# Mutating a nanobody against a CENP-V/GFA domain protein

Our target was a CENP-V/GFA domain-containing protein from Dothideomycetes.

Target sequence: MGKGSCYCGKVSFTYEGEPLNKAICHCTDCQKISGSAYTTNIIVPVEGFNISGTPKKYSAKAATGREVTTVFCGDCGSPLWREGEMSKDTLVVRAGSLDDKGALTAAKPLAEVYTNDRAGWLGEQEGTKQFPEMF

Starting nanobody, numbered sequentially like the target: EVQLVESGGGLVQPGGSLRLSCVGSGRFDDYIAQGWYRQAPGQEPEFLARIAFIGLLKYADSVKGRFTISRDLAKSTVYLQMDYLKPEDTAVYYCNAILSKDRRNAWGQGTQVTVSS

Modelled complex:
Amino acid sequence: MGKGSCYCGKVSFTYEGEPLNKAICHCTDCQKISGSAYTTNIIVPVEGFNISGTPKKYSAKAATGREVTTVFCGDCGSPLWREGEMSKDTLVVRAGSLDDKGALTAAKPLAEVYTNDRAGWLGEQEGTKQFPEMF
Amino acid sequence: EVQLVESGGGLVQPGGSLRLSCVGSGRFDDYIAQGWYRQAPGQEPEFLARIAFIGLLKYADSVKGRFTISRDLAKSTVYLQMDYLKPEDTAVYYCNAILSKDRRNAWGQGTQVTVSS
């Protein structure tokens, strides 16, 4: 069981169980969406995911051809999760939005994806699988 | 070496369902992808479904909406749920994995699925 929220607190969420996976994404979409060199993510099931508040959504086709929806707080701008990126039954949650004590440390990635887009001043994270694209 | 063992094949009537299982000897992080193929007599092998290490799913158009791939990490098992089966689905079904170490494919021995009245 985990929980997270946006910067202003108007949108919050909970998820059940352990994350299915944890990854850093260096892709250019994640760079634009986050305003950062990369995103840190946990992947969780849609089943058991509960939302409080009314987030905004933006949908676009990813390079994979999948329609991917970015979900964010319309008041403070915080990106929170993405829908449809891996499958219709999972969410890619921004690990930085997690509220539990030690949550970001526990979100230590198992993999880095789109390492072809990694900023040149970043190195590989210890213990991660390195994927030039999604795999 | 990674070994993959399929089970769950058999004879089923048209419109029926089967669930195939693939137990792998590897750990979760030994695979960059796991999936299913099938081959009918005299035909080329056909890709059906794949789940990547990070969770990205892909389905062949021929089975989209009828077949569902899933995995149980605790059991080192990948499943193929097959619904609304048709005689055209008759084939030997193979579990496949792409290995993290060298990106080579590992294959199971196959399980027969026969859809017939």

Every structure and binding effect here came from computation, and none was measured.

## 1. Ile54Val + Leu57Phe

We began in the binder's CDR2, and Ile54Val + Leu57Phe was flagged for a large predicted loss of affinity. Ile54 had rested against the target's Met86, Val113 and Met134, while Leu57 made backbone hydrogen bonds with target Arg66 and Met86. The variant could not be placed with confidence, so we could blame neither the smaller valine nor the bulkier ring. The starting design remained our reference, the best so far.

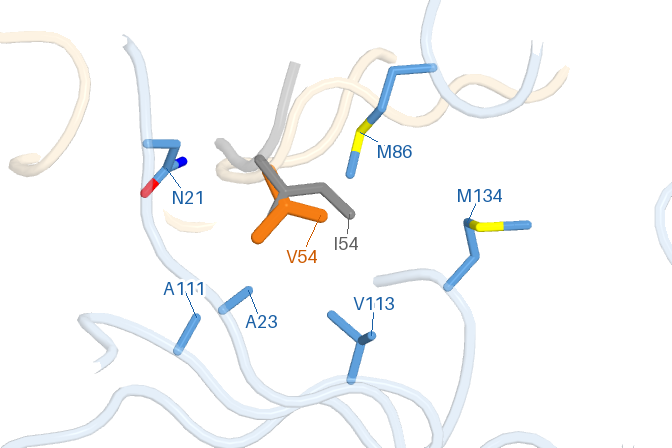
Ile54Val near target Met86, Val113 and Met134, with the old side chain gray, the new one orange and the target's residues blue. These views use one predicted model apiece and draw its polar contacts as dashes; some don't hold up in repeat predictions, and the text doesn't count them.

## 2. Phe53Trp + Leu56Trp

Introduced into this binder, Phe53Trp + Leu56Trp improved predicted binding. Trp53 kept the phenylalanine's packing against target Leu110, Ala111, Lys129 and Phe131. Leu56 had lain against the target's Met86 and Met134, and Trp56 reached Thr64, Arg66 and Phe135 as well. A broad indole ring plausibly suited that patch of methionines and an aromatic ring, though the two mutations shared the credit.

The neighbors adjusted too. The backbone hydrogen bond to target Asn21 passed from binder position 53 to Ile54, which left Val113 and Met134 for Asn21 and Ala23. The binder's Asp29 lost its hydrogen bond to target Lys129. We carried both tryptophans forward as the new reference.

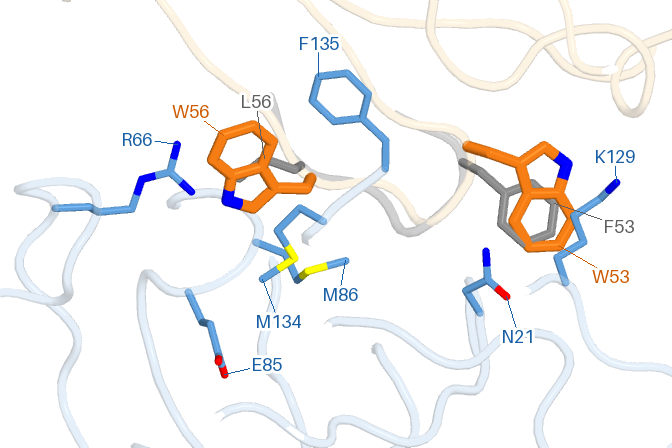
Phe53Trp + Leu56Trp among target Asn21, Arg66, Met86, Lys129, Met134 and Phe135.

## 3. Asp29Leu + Arg103Leu

With Asp29Leu + Arg103Leu in place, the binder was predicted to fall far short of the reference. Asp29, in CDR1, had leaned on target Lys129, and Arg103, in CDR3, had only grazed target Phe135. No reliable pose emerged. Removing a negative charge beside a lysine may have hurt, but such light contacts did little to explain the drop.

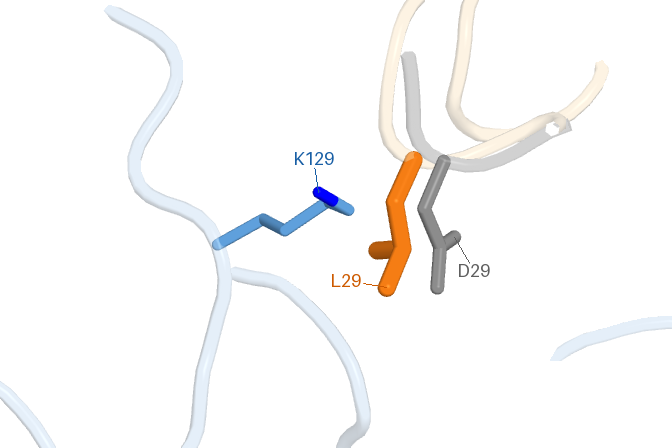
Asp29Leu beside target Lys129, with the variant laid onto the earlier design's pose.

## 4. Asp29Asn + Ile54Phe

The flag on Asp29Asn + Ile54Phe was a steep fall in predicted affinity. Asparagine kept roughly the shape of the binder's Asp29 but gave up its charge. Phenylalanine put a ring where Ile54 had fitted against target Asn21, Ala23 and Met86. Crowding was one possibility, though the pose was too uncertain to tell.

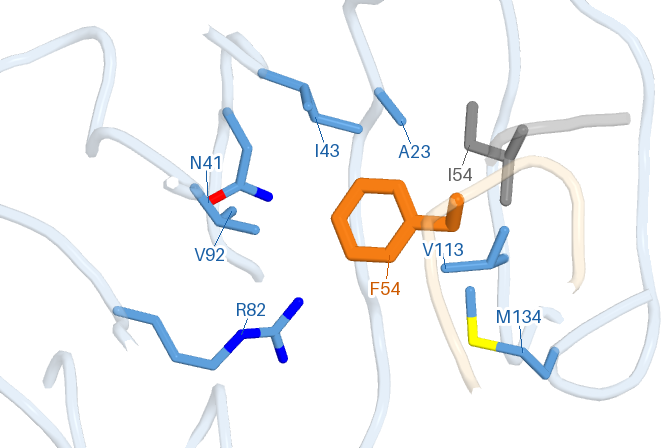
Ile54Phe with target Ala23, Ile43, Val113 and Met134.

## 5. Asp29His + Ile54Val

Asp29His + Ile54Val was a major setback for modelled binding, again without a trustworthy pose. Histidine removed the acid next to target Lys129, and valine shortened the side chain facing target Ala23 and Met86. Both smaller and larger replacements for Ile54 had now fared badly, hinting at a shape preference, although each had come with another mutation.

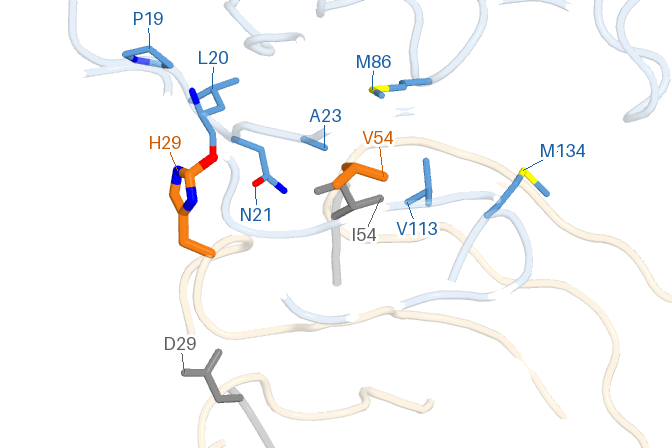
Ile54Val + Asp29His with target Leu20, Asn21, Ala23 and Met86.

## 6. Leu57Thr + Lys58Gln

Carrying Leu57Thr + Lys58Gln, the binder was predicted to outbind the reference. Thr57 preserved the backbone hydrogen bonds with target Arg66 and Met86. It gave up leucine's packing on target Ser87, but its hydroxyl added a hydrogen bond to the Met86 backbone. Gln58 merely brushed the target's Arg66 and Phe135.

The added bond was an attractive explanation, but removing a positive charge near Arg66 could also have helped. Both mutations joined the tryptophans in the new reference.

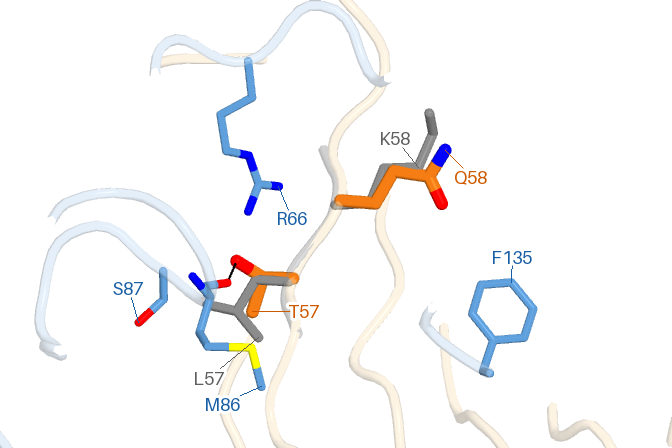
Leu57Thr + Lys58Gln with target Arg66, Met86, Ser87 and Phe135.

## 7. Asp29Lys + Ile54Phe

Asp29Lys + Ile54Phe raised a flag for a large loss in computed affinity. Lysine put like charge beside target Lys129, and phenylalanine again added bulk where the binder's Ile54 had met target Asn21 and Ala23. Repulsion and crowding were both conceivable, but there was no dependable pose to check.

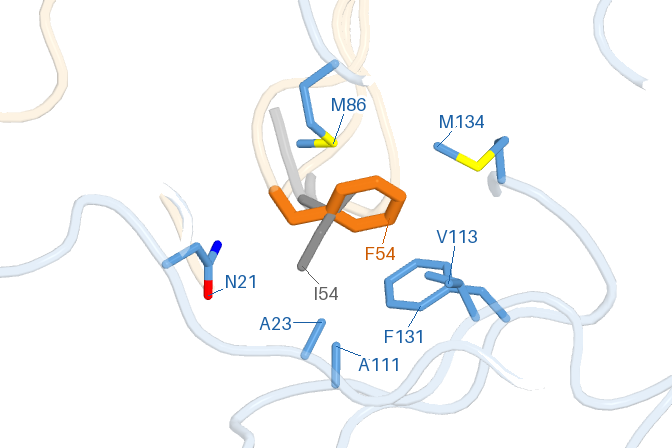
Ile54Phe with target Asn21, Ala23, Met86 and Phe131.

## 8. Ile54Phe + Trp56Gly

Introduced together, Ile54Phe + Trp56Gly set predicted binding far back, and the binder's position became uncertain. Glycine removed the whole side chain that had spanned target Thr64, Arg66, Met86, Met134 and Phe135. That was probably costly, but Ile54Phe had already appeared in poor variants that kept Trp56.

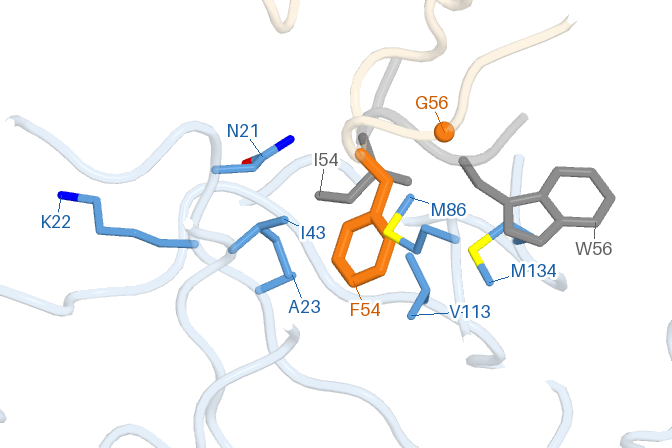
Ile54Phe + Trp56Gly with target Asn21, Ala23, Met86 and Met134.

## 9. Ile32Leu + Ile54Leu

With Ile32Leu + Ile54Leu, the binder appeared, by prediction, to underperform the reference badly. Leu32 kept the packing on target Phe131 and Phe135. Leu54 lost the hydrogen bond to target Asn21 and the contact with Met86, instead touching Ala111 and Phe135 and forming a backbone hydrogen bond with the latter. Meanwhile, the binder's Arg50, Trp56 and Ile98 all lost their hold on Phe135. Merely moving a side-chain branch seemed enough to disturb the packing around that ring.

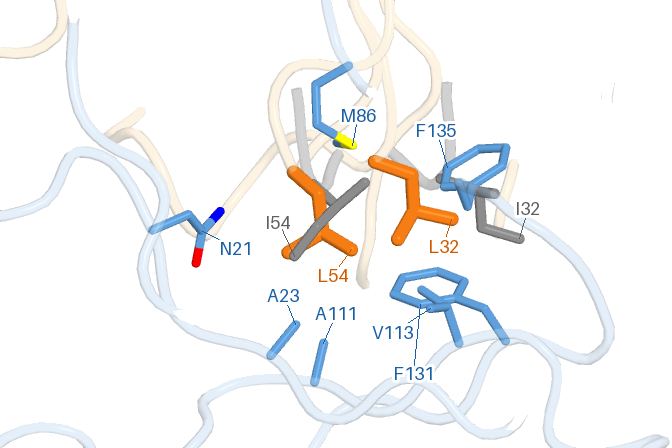
Ile54Leu + Ile32Leu with target Asn21, Ala23, Met86, Phe131 and Phe135.

## 10. Ile54Arg + Arg103Met

Ile54Arg + Arg103Met was flagged as a severe loss for predicted affinity. Arginine brought a long, charged chain to the largely nonpolar spot by target Ala23 and Met86, a likely mismatch. The binder's Arg103 had only skimmed target Pro132 and Phe135. Without a credible pose, we could not separate the effects.

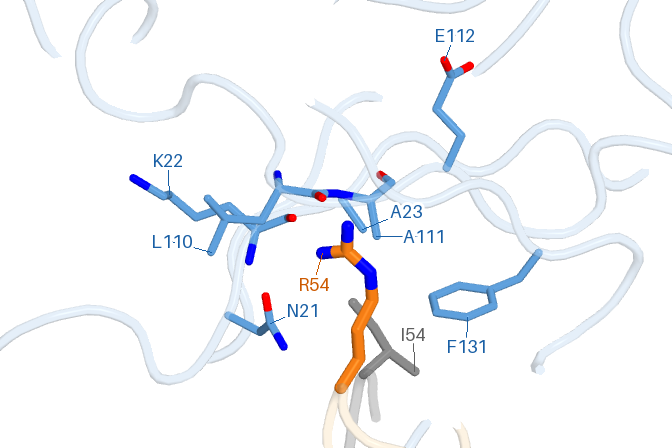
Ile54Arg near target Asn21, Ala23 and Ala111, with the variant laid onto the earlier design's pose.

## 11. Ala33Tyr + Thr57Tyr

In this binder, Ala33Tyr + Thr57Tyr was a large setback for expected binding. Ala33 had sat against target Phe135, perhaps leaving little room for a ring. Tyrosine at binder position 57 was also unlikely to reproduce threonine's short reach to the target's Met86 backbone. These remained inferences, since the complex was not confidently modelled.

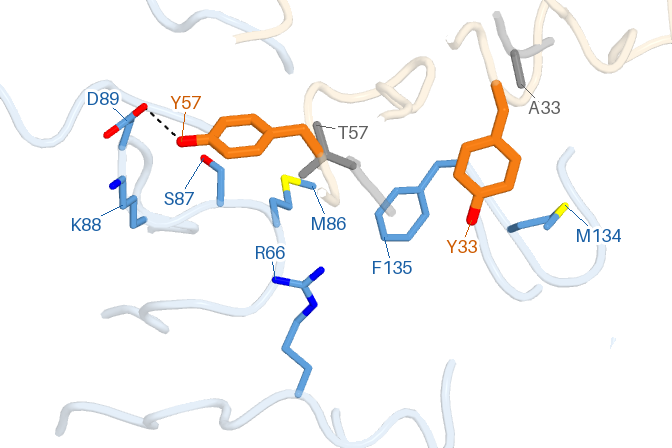
Thr57Tyr + Ala33Tyr with target Arg66, Met86, Ser87 and Phe135.

## 12. Asp29Phe + Trp56Ser

With Asp29Phe + Trp56Ser in place, predicted binding fell well below the reference, and no convincing pose was found. Phenylalanine removed the acid beside target Lys129. Serine, small and polar, could hardly replace the tryptophan's cover over target Met86, Met134 and Phe135. Either change could have been responsible.

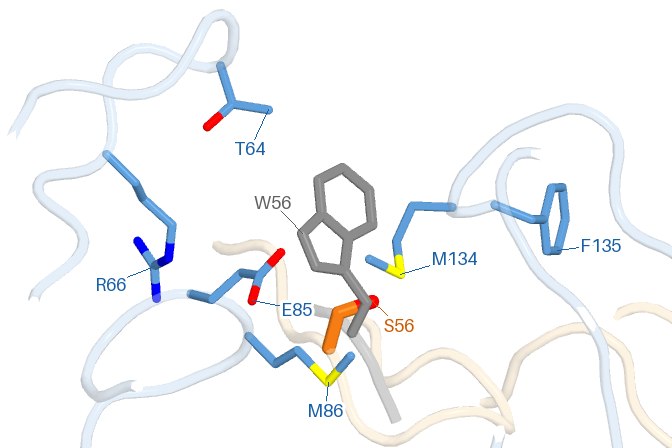
Trp56Ser with target Thr64, Arg66, Met86, Met134 and Phe135.

## 13. Asp29Ser + Arg50Leu

The flag on Asp29Ser + Arg50Leu was a predicted loss of affinity, though a milder one. Ser29 scarcely reached target Lys129, while Leu50, in CDR2, packed on target Phe135 as arginine had. The binder's Trp56 gained a hydrogen bond to the backbone of target Glu85, but its Ile98 came away from Phe135. The new bond apparently did not repay the thinner packing, and we kept the reference.

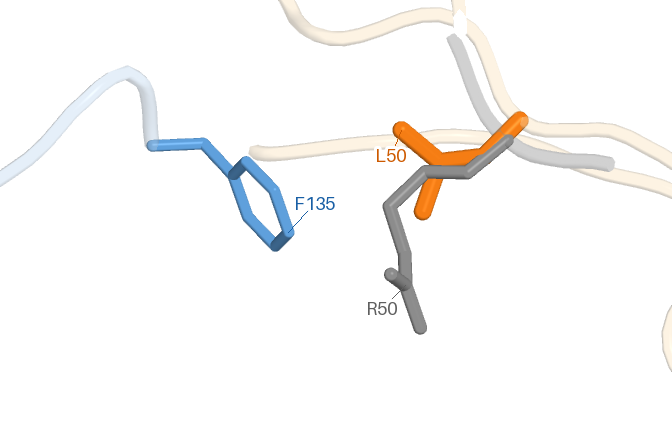
Arg50Leu beside target Phe135.

## 14. Gly55Tyr + Arg103Trp

Adding Gly55Tyr + Arg103Trp was a heavy setback for computed binding. Gly55 had lightly touched target Met86, whereas Tyr55 lay against target Leu20. Trp103 found no lasting contact. The binder also lost Asp29's packing on target Lys129 and Ile54's hydrogen bond to target Asn21. Glycine may have allowed a CDR2 turn that tyrosine strained.

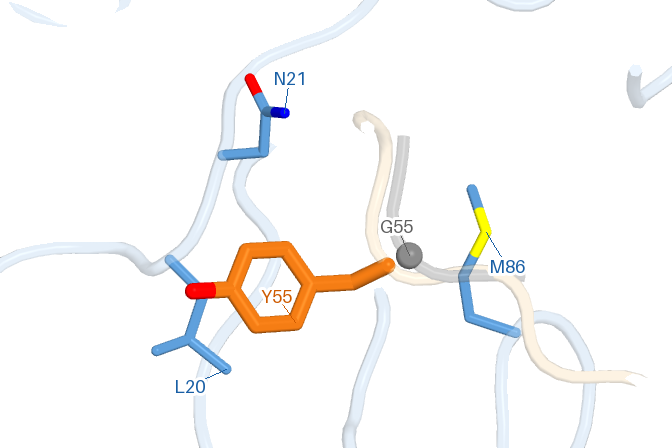
Gly55Tyr with target Leu20, Asn21 and Met86.

## 15. Asp29Ser + Arg103Pro

With Asp29Ser + Arg103Pro, the binder was predicted to trail the reference by a wide margin. Its pose shifted. Ser29 formed a backbone hydrogen bond with target Leu20, and Pro103 just grazed target Lys129. The binder's Phe28 and Tyr31 picked up target Leu20 and Asn21, but Trp53 abandoned Leu110, Lys129 and Phe131 for Lys22. Serine had caused no such shift in step 13, so we suspected the proline, alone or in combination.

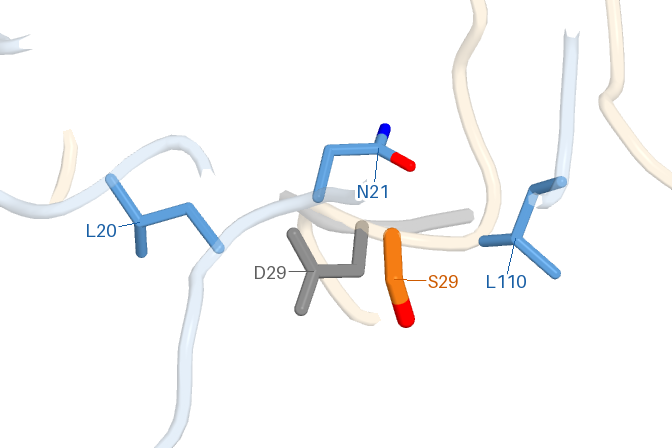
Asp29Ser with target Leu20, Asn21 and Leu110, with the old binder laid onto the new pose.

## 16. Thr57Lys + Arg103Gly

Thr57Lys + Arg103Gly drew a flag for a large predicted affinity loss. Lys57 kept the backbone hydrogen bonds with target Arg66 and Met86 and lost threonine's additional one, but it packed on target Ser87 and formed a salt bridge with Asp89. The binder's Asp29 even regained its hydrogen bond to target Lys129, while Gly103 made no steady contact. These contacts did not explain so large a drop. Arg103 may have mattered indirectly, perhaps by supporting CDR3.

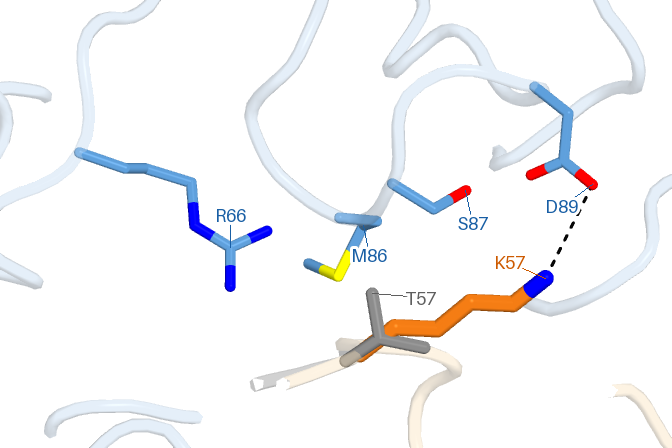
Thr57Lys with target Arg66, Met86, Ser87 and Asp89.

## 17. Arg50Asp + Trp56Val

Introduced into the reference, Arg50Asp + Trp56Val sharply worsened predicted binding and left the pose unresolved. Both original residues had packed on target Phe135. Aspartate offered that ring a short, charged side chain, and valine offered far less surface than tryptophan, so either could have weakened the patch.

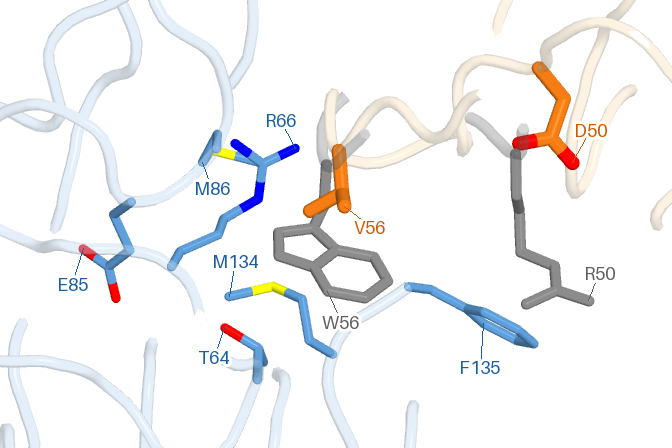
Trp56Val + Arg50Asp with target Thr64, Arg66, Met86, Met134 and Phe135.

## What this target wanted from a binder

The best design was the reference from step 6, carrying Phe53Trp + Leu56Trp + Leu57Thr + Lys58Gln. It was predicted to bind far better than the start, with moderate confidence in its interface.

Final sequence: EVQLVESGGGLVQPGGSLRLSCVGSGRFDDYIAQGWYRQAPGQEPEFLARIAWIGWTQYADSVKGRFTISRDLAKSTVYLQMDYLKPEDTAVYYCNAILSKDRRNAWGQGTQVTVSS

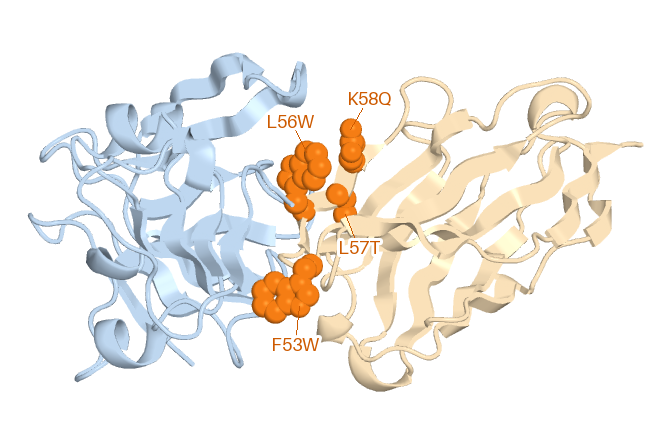
The whole final complex, with the target pale blue, the binder pale orange and the side chains that differ from the start as orange spheres.

The predictions favored an interface carried by the binder's CDR2. They favored large aromatics at position 53, against target Leu110, Ala111, Lys129 and Phe131, and at 56, across target Met86, Met134 and Phe135. Between them, isoleucine at 54 suited target Asn21, Ala23 and Met86, with glycine beside it at 55. At 57 they preferred a small hydroxyl side chain that could reach the target's Met86 backbone, accompanied by neutral glutamine at 58. The binder's Ile32, Ala33, Arg50, Ala52 and Ile98 completed the packing around target Phe135.

The predictions argued against replacing the binder's Ile54, shrinking position 56, putting rings at 33, 55 or 57, or replacing Asp29, Arg50 or Arg103. Because every mutation came in a pair, each of these preferences remained an inference. What they favored overall was preserving the packing on target Phe135 and the CDR2 backbone hydrogen bonds, since new contacts elsewhere never made up for losing them.